Side-chain swaps in a minibinder against a Pedobacter Hsp90 ATPase activator homologue

The target is the Activator of Hsp90 ATPase homologue 1/2-like C-terminal domain-containing protein from Pedobacter.

Target sequence: MRIEKSVLINTTPDKIWKVFTNPLITRKLGGIYKTDWNPDSFFGWQNLSGIQITYGRLLDYRPGEYLKHELFTGKDMQELSSVISYTTMFKHDHTILYATEELFEELTDAEFGDAVSGWEAALQELKKVAESPSDLKIK

Starting binder sequence: MSKRKRNMKVFREYLREYKEAKEKNEEFDIEGFIDKIEDEELKERVKEEAKISGADSMVFIMFQFRHSGYFLD

Predicted complex (target, then binder):
Amino acid sequence: MRIEKSVLINTTPDKIWKVFTNPLITRKLGGIYKTDWNPDSFFGWQNLSGIQITYGRLLDYRPGEYLKHELFTGKDMQELSSVISYTTMFKHDHTILYATEELFEELTDAEFGDAVSGWEAALQELKKVAESPSDLKIK
Amino acid sequence: MSKRKRNMKVFREYLREYKEAKEKNEEFDIEGFIDKIEDEELKERVKEEAKISGADSMVFIMFQFRHSGYFLD
């Protein structure tokens, strides 16, 4: 099963990617991505108290362009849950962020609809942070 | 129904109720929602997260719960 969503964000690709990569900005979403940003390194969401929430692996990262990572169902990383990818397309006065999730578990139609709604809500929160003025100089 | 599936349902209900509150221009009653959680371990972990993040940031975190052994196991 596959989910494909997009969101129009009124900023540049550079600012969008800093939401993923700069912990000072990422924390506005309630956590940070714990990773070395190297292929095959760990990639997971850590909350602001330092608790590891998700467990994954970075597959591909191209700065300013593309991110692909795995997520597993638990900390032992034995069962692949999904593969997630992000890319941006710059349009003169805005950017479109594309998100894709490949799911490796069967979902009912209702569960799939909830996952799609979850993506929509998450992308709106990401958009809100990406469009916010920065309190710090970030490059 | 397994513990994982029951806890996934909590995540689904959070997103639905949050969306409904925002559509009505109402503040989401996060404390009331947490009180309804039946699994005591999940309840405490969600309660702690809500203190850290607040209801709006919880939307992004609740989305990630679908993949989270911390919240689902």

All structures and changes in binding described here are computed, and none has been checked by experiment.

Round 1 applies R12E, F60R and R66D to the starting binder. Its Arg12 and Arg66 form salt bridges with target Asp114 and Glu101, and its Phe60 rests against target Leu29, Trp45 and Ala122. The set is predicted to be severely damaging. No reliable pose emerges, plausibly because acids now face acids and a charge enters a hydrophobic pocket, though the three effects cannot be separated.

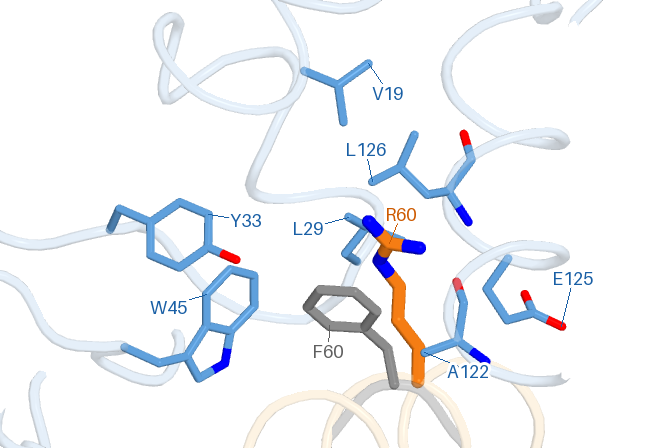
F60R is overlaid on the earlier pose near target Leu29, Trp45 and Ala122, with the old side chain gray, the new one orange and target residues blue. Only one of the repeated predictions is pictured each time, with dashes for its possible hydrogen bonds; the text goes by what most predictions agree on, which may be fewer bonds.

Round 2 combines R12K, Q64V, R66E and S68H. Besides the two bridging arginines, it replaces binder Gln64, which lies against target Trp45, and Ser68, which hydrogen bonds to the backbone of target Ile53. These swaps are predicted to destabilize the complex greatly. The binder again cannot be placed with confidence. An acid at position 66, likely repelled by target Glu101, is a suspect shared with round 1.

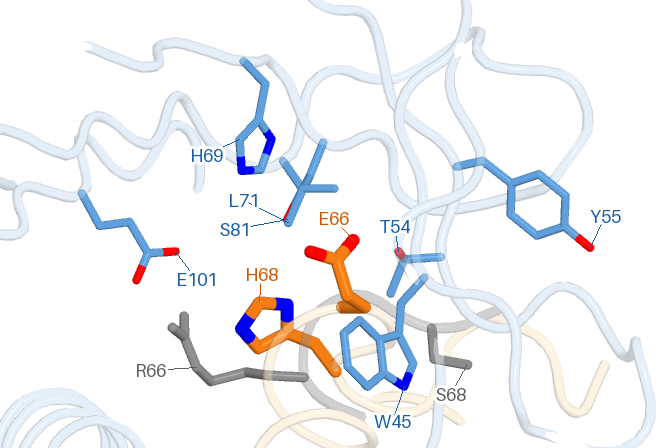
S68H and R66E are overlaid on the earlier pose near target Thr54, Tyr55 and Glu101.

Round 3 makes S57D and F63Y. Binder Ser57 hydrogen bonds to the backbone of target Lys28, while Phe63 covers target Gly118, Trp119 and Ala122. The pair is computed to be unfavorable. Tyr63 keeps the same partners, but Asp57 gives up the hydrogen bond and sits close to target Glu125, so charge repulsion is a reasonable explanation. Binder Phe71 also leaves target Ile53.

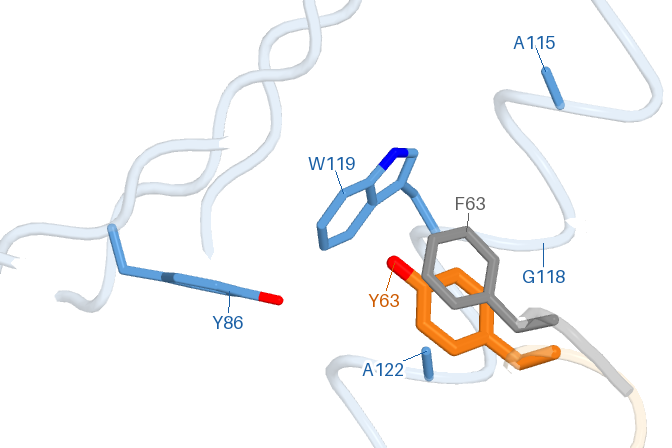
F63Y is shown with target Gly118, Trp119 and Ala122.

Round 4 tests F63E alone, replacing the ring that lies on that same stretch of target helix. The swap is predicted to be tolerated, with no clear gain, and the starting design remains the running best. Glu63 still touches target Gly118 and Ala122, presumably through its methylene groups, but no longer reaches Trp119. An aromatic ring appears dispensable here.

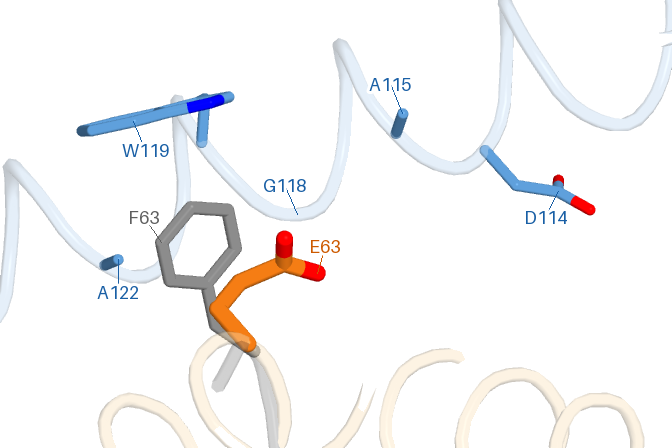
F63E is shown with target Gly118, Trp119 and Ala122.

Round 5 pairs F60L, at the pocket of target Leu29, Trp45 and Ala122, with Y70W, where the binder's tyrosine touches target Ile51 and Ile53. Together they are predicted to diminish binding. Leu60 trades Trp45 for target Glu125, and Trp70 finds no lasting partner. Either loss of hydrophobic packing could outweigh a new contact between binder Gln64 and target Thr54.

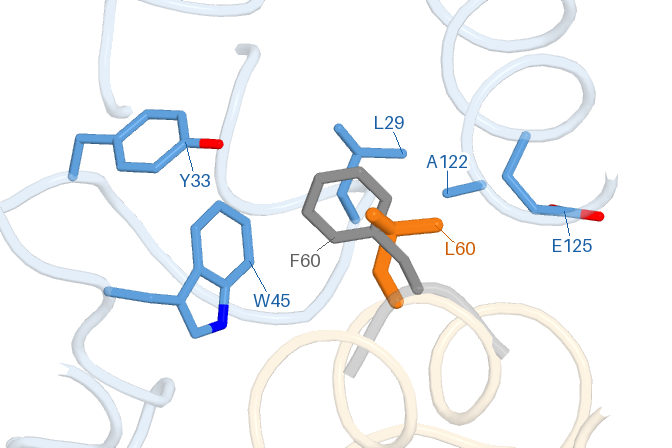
F60L is shown with target Leu29, Trp45, Ala122 and Glu125.

Round 6 introduces I52V, S53E, Q64E and R66K. Binder Ile52 touches target Leu48, Ser53 grazes Gly30, Gln64 lies on Trp45, and Arg66 pairs with Glu101. The combination is predicted to be harmless but no better, and is not kept. Val52 and Glu64 retain their partners, Glu53 stays peripheral, and Lys66 has no stable contact. The pose shifts, bringing binder Phe11 and Leu15 onto target Gly118 and Ala121, which may offset the lost salt bridge.

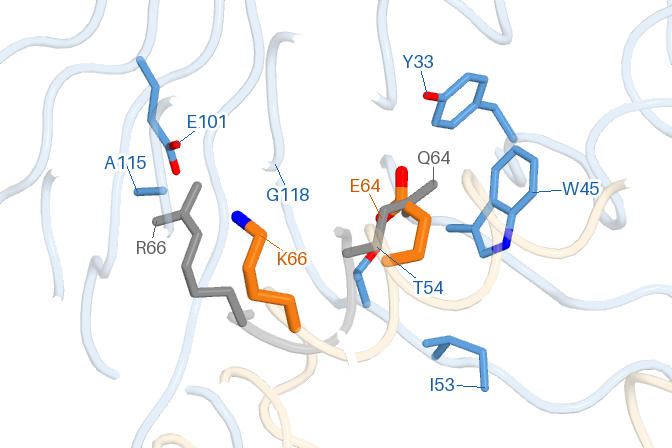
Q64E and R66K are shown with target Trp45 and Glu101.

Round 7 makes V46L, I61V and H67R. Binder Val46 has no regular partner, Ile61 rests on target Gly30, and His67 touches target Leu71 while hydrogen bonding to Ser81 and Glu101. Binding is predicted to be essentially unchanged, so the running best stands. Leu46 and Val61 behave like their predecessors. Arg67 keeps Leu71 and takes over the Glu101 salt bridge from binder Arg66, apparently exchanging one ion pair for another.

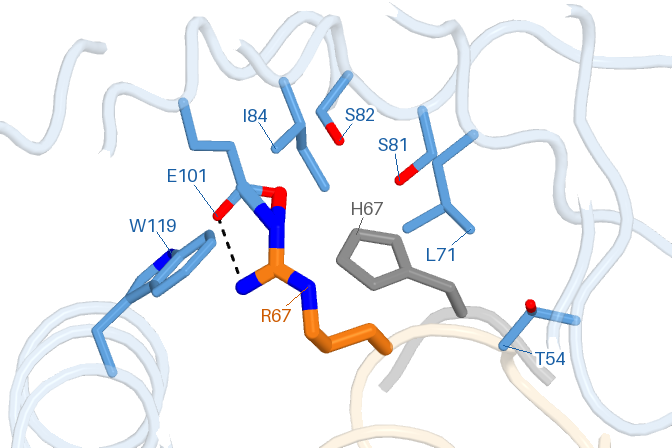
H67R is shown with target Leu71, Ser81 and Glu101.

Round 8 combines E49R, V59Q and F71L. Binder Glu49 hydrogen bonds to target Asn47, Val59 sits against Ala121 and Glu125, and Phe71 touches Ile53. The predicted effect is very harmful. No dependable pose is available, so the cause is uncertain: the charge reversal, the added polarity and the missing ring could each disturb a separate contact.

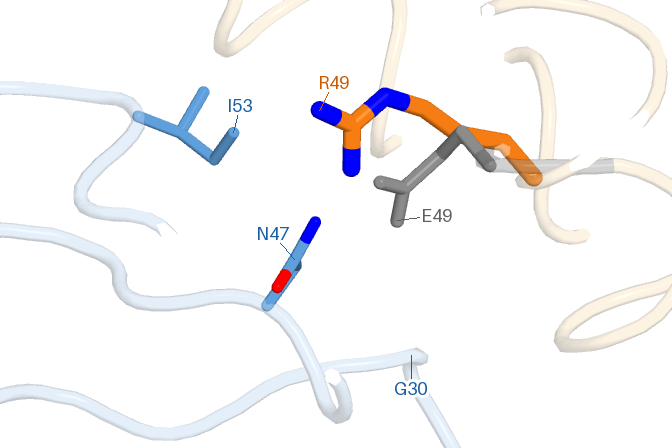
E49R is shown with target Gly30, Asn47 and Ile53.

Round 9 tests Y18F, at a binder tyrosine that only brushes target Glu125. Removing the hydroxyl is predicted to be advantageous, and this design becomes the running best. Phe18 remains just as marginal. Elsewhere, binder Leu72 gains target Thr73, while His67 loses its bond to target Ser81 and Phe71 leaves target Ile53. These contacts do not clearly explain the gain.

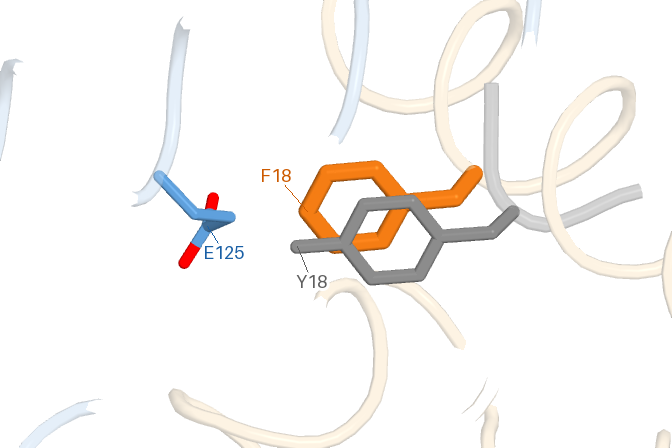
Y18F is shown with target Glu125.

Round 10 makes F63L, again at the binder ring over target Gly118, Trp119 and Ala122. This single swap is predicted to be damaging. Leu63 keeps Trp119 and Ala122 but loses Gly118, and a hydrogen bond from binder Gln64 to target Tyr33 disappears. Since the tolerated glutamate did reach Gly118, coverage of that spot may matter more than hydrophobicity in this setting.

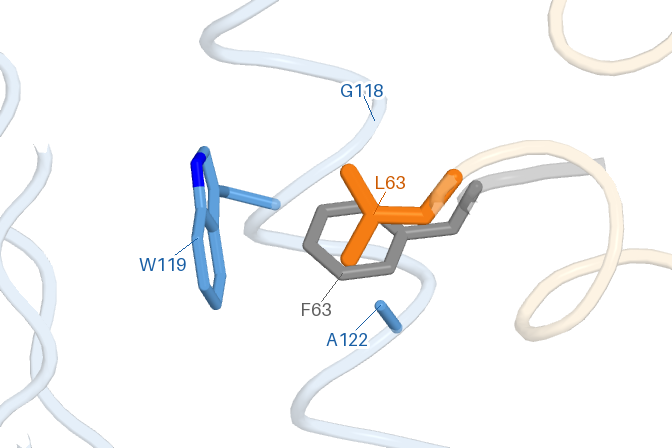
F63L is shown with target Gly118, Trp119 and Ala122.

Round 11 pairs I52L, beside target Leu48, with F60Y, in the pocket of target Leu29, Trp45 and Ala122. The result is computed to be neutral, and neither swap is retained. Tyr60 adds target Tyr33 and Leu126 to its neighbors and hydrogen bonds to Tyr33, whereas Leu52 only skims target Asn47, Leu48 and Ser49. A gain and a loss may cancel.

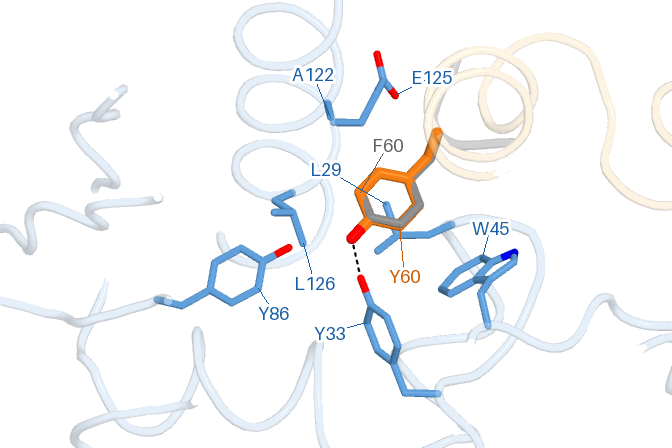
F60Y is shown with target Leu29, Tyr33, Trp45 and Leu126.

Round 12 tests S68L, replacing the binder serine that hydrogen bonds to the backbone of target Ile53. The swap is predicted to destabilize the complex. Leu68 still touches Ile53 but has no hydroxyl to offer, and binder Leu72 loses target Thr73. Several new contacts elsewhere do not compensate, suggesting that a small polar residue suits this loop position.

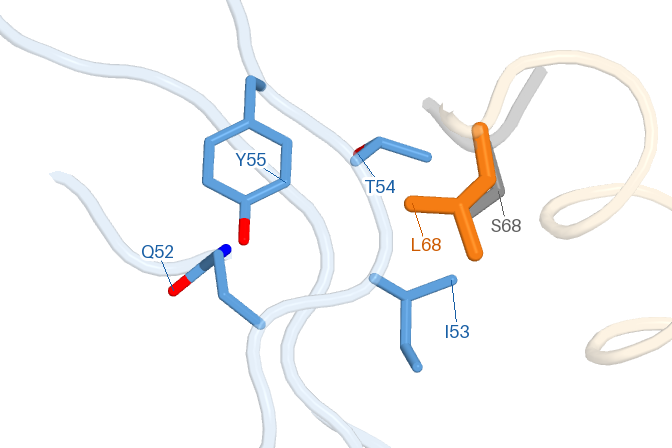
S68L is shown with target Ile53, Thr54 and Tyr55.

Round 13 applies F60Y, H67L and L72F. Binder Phe60 occupies the pocket by target Trp45, His67 touches target Leu71 and hydrogen bonds to Glu101, and Leu72 rests on target Thr73. The trio is predicted to boost binding and is carried forward. Tyr60 again bonds to target Tyr33, Leu67 nestles against target Leu71 and Ile84, and Phe72 keeps Thr73. The binder's first helix also gains target Glu111 and Gly118. Better hydrophobic packing is a likely contributor, but no single swap can take the credit.

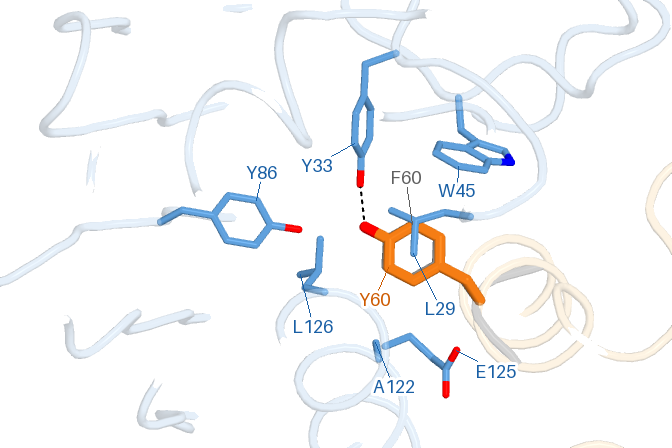
F60Y is shown with target Tyr33, Trp45, Ala122 and Leu126.

Round 14 brings in S57A, I61V, F63L and G69P. Binder Ser57 and Gly69 now make only glancing contact with target Leu29 and Thr73, Ile61 lies on target Gly30, and Phe63 spans target Gly118, Trp119 and Ala122. The four are computed to be favorable and enter the running best. Ala57 and Pro69 settle onto Leu29 and Thr73, Val61 keeps Gly30, and binder Ser68 bonds to the target Ile53 backbone again. Leu63 loses Gly118 as before, and the first helix sheds its recent contacts. The companion swaps or the altered background probably make up for the leucine's earlier cost.

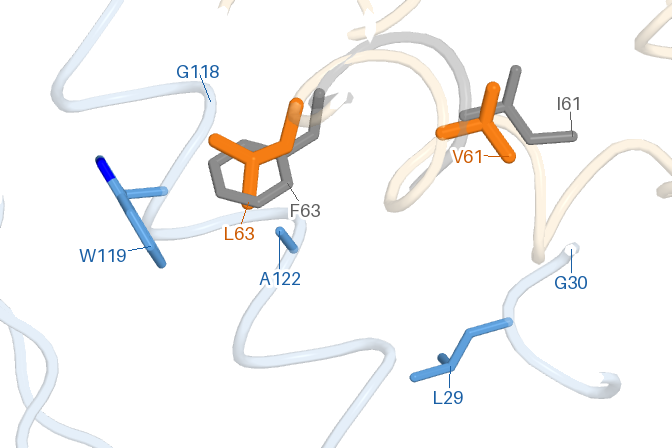
F63L and I61V are shown with target Gly30, Gly118, Trp119 and Ala122.

Round 15 makes A57L, Y60W and L67Q. Binder Ala57 touches target Leu29, Tyr60 fills the pocket and bonds to target Tyr33, and Leu67 contacts target Leu71 and Ile84. This set is predicted to diminish binding sharply. It yields no trustworthy pose. Crowding by the two larger side chains and polarity at position 67 are both possible causes.

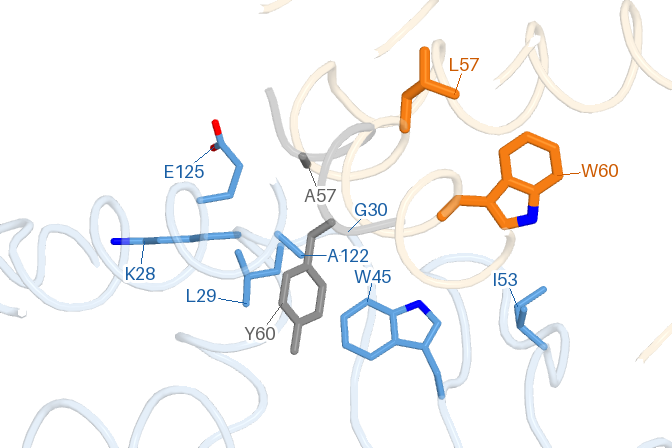
Y60W and A57L are overlaid on the earlier pose near target Lys28, Leu29 and Trp45.

Round 16 tests F11Y and I34V, at two binder positions without consistent target contact. The pair is predicted to be helpful, and both are kept. Tyr11 reaches target Gly118, while Val34 stays off the interface. Binder Arg4 and Met8 regain target Glu111 and Leu15 meets target Ser117, although Ser68 loses its backbone bond. Closer seating of the first helix may explain the gain, with Tyr11 covering the spot that Leu63 leaves open.

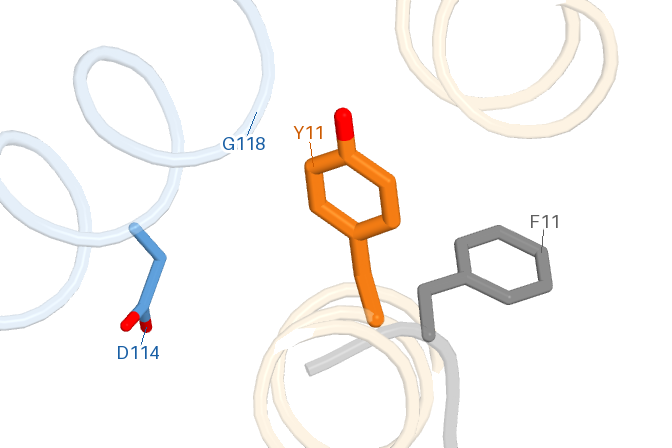
F11Y is shown with target Asp114 and Gly118.

Round 17 repeats A57L and Y60W while leaving Leu67 intact. Binder Ala57 and Tyr60 both border target Leu29, and the tyrosine bonds to target Tyr33. The two swaps are computed to be highly unfavorable. Leu57 touches target Lys28 and Leu29, while Trp60 reaches target Tyr86 but loses Tyr33 and the hydrogen bond. Binder Val59 also leaves target Glu125. The added bulk seems to displace the helix, and the pair could account for round 15 without the glutamine.

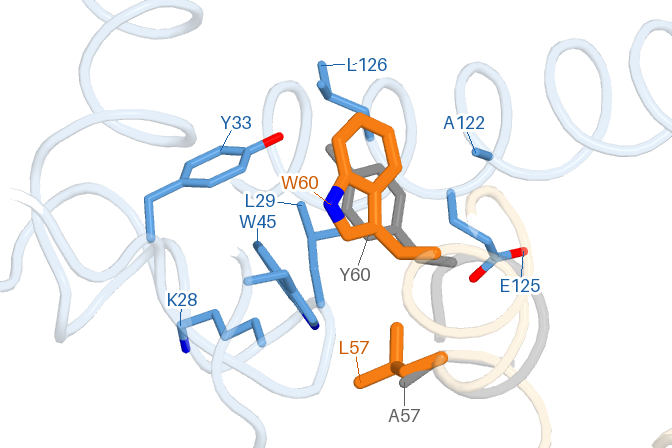
Y60W and A57L are shown with target Lys28, Leu29, Tyr33 and Trp45.

Round 18 isolates I52L, where the binder's isoleucine lies against target Leu48. The swap is predicted to stabilize the complex and joins the running best. Leu52 now rests properly on Leu48, unlike in round 11, while binder Arg4 loses its salt bridge to target Glu111. Leucine's different branching may fit this background better, though the contacts alone do not show why.

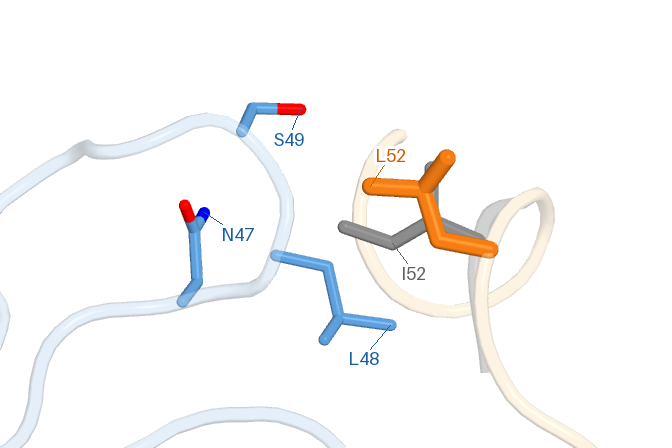
I52L is shown with target Asn47, Leu48 and Ser49.

Round 19 combines E31N, at a binder position with no persistent target contact, and F65L, whose ring lies on target Ile53. The pair is predicted to be strongly harmful. No credible pose results. Leucine may be too small to cover Ile53, but an effect of either swap on the binder's own fold cannot be excluded.

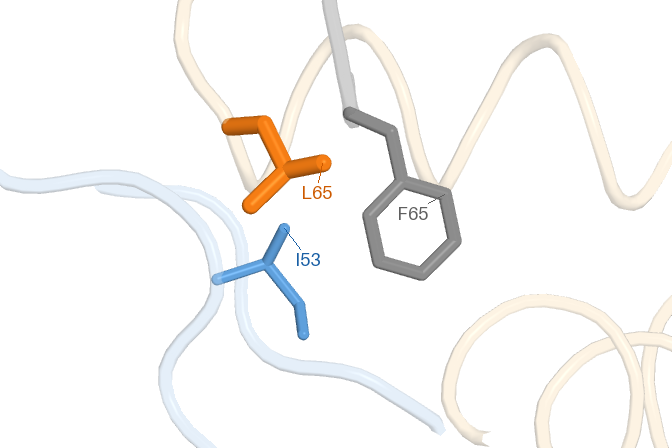
F65L is overlaid on the earlier pose beside target Ile53.

The best design overall comes from round 18 and carries F11Y, Y18F, I34V, I52L, S57A, F60Y, I61V, F63L, H67L, G69P and L72F. It has a confidently modelled interface and is predicted to bind far better than the starting design.

Final binder sequence: MSKRKRNMKVYREYLREFKEAKEKNEEFDIEGFVDKIEDEELKERVKEEAKLSGADAMVYVMLQFRLSPYFFD

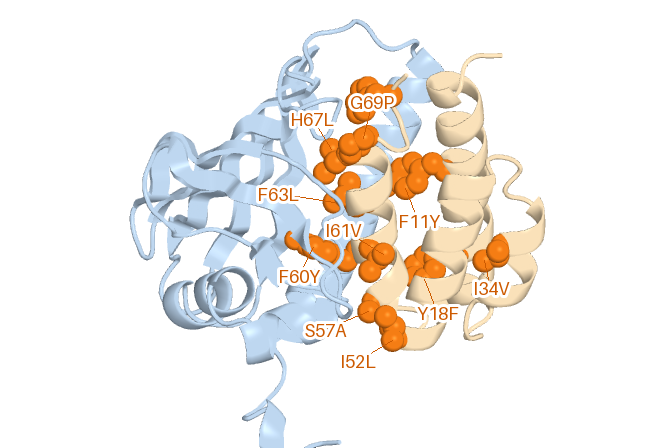
The final complex shows the target in pale blue, the binder in pale orange and the side chains that differ from the start as orange spheres.

Against this target, the predictions favor a largely hydrophobic fourth helix with closely matched side-chain sizes. At its center is binder Tyr60, which fills the pocket of target Leu29, Trp45, Ala122 and Leu126 and bonds to Tyr33. The favored design surrounds it with a small Ala57 on target Leu29, Val61 on Gly30, Phe65 on Ile53 and Leu67 against Leu71 and Ile84. Leucine at binder position 63 is accepted only alongside other swaps.

At the edges, the predictions favor binder Leu52 on target Leu48, serine at 68, Pro69 and Phe72 around target Thr73, and Tyr11 over target Gly118. Binder Arg12 and Arg66 complement target Asp114 and Glu101, although the Arg66 bridge can be lost without a net predicted cost. The clearest things to avoid are leucine at binder position 68 and added bulk at 57 and 60 together. Acids at 12, 57 or 66, a reversed charge at 49, and leucine or arginine at 60 also look risky, as does leucine at 65, though each appears only in combination with other swaps.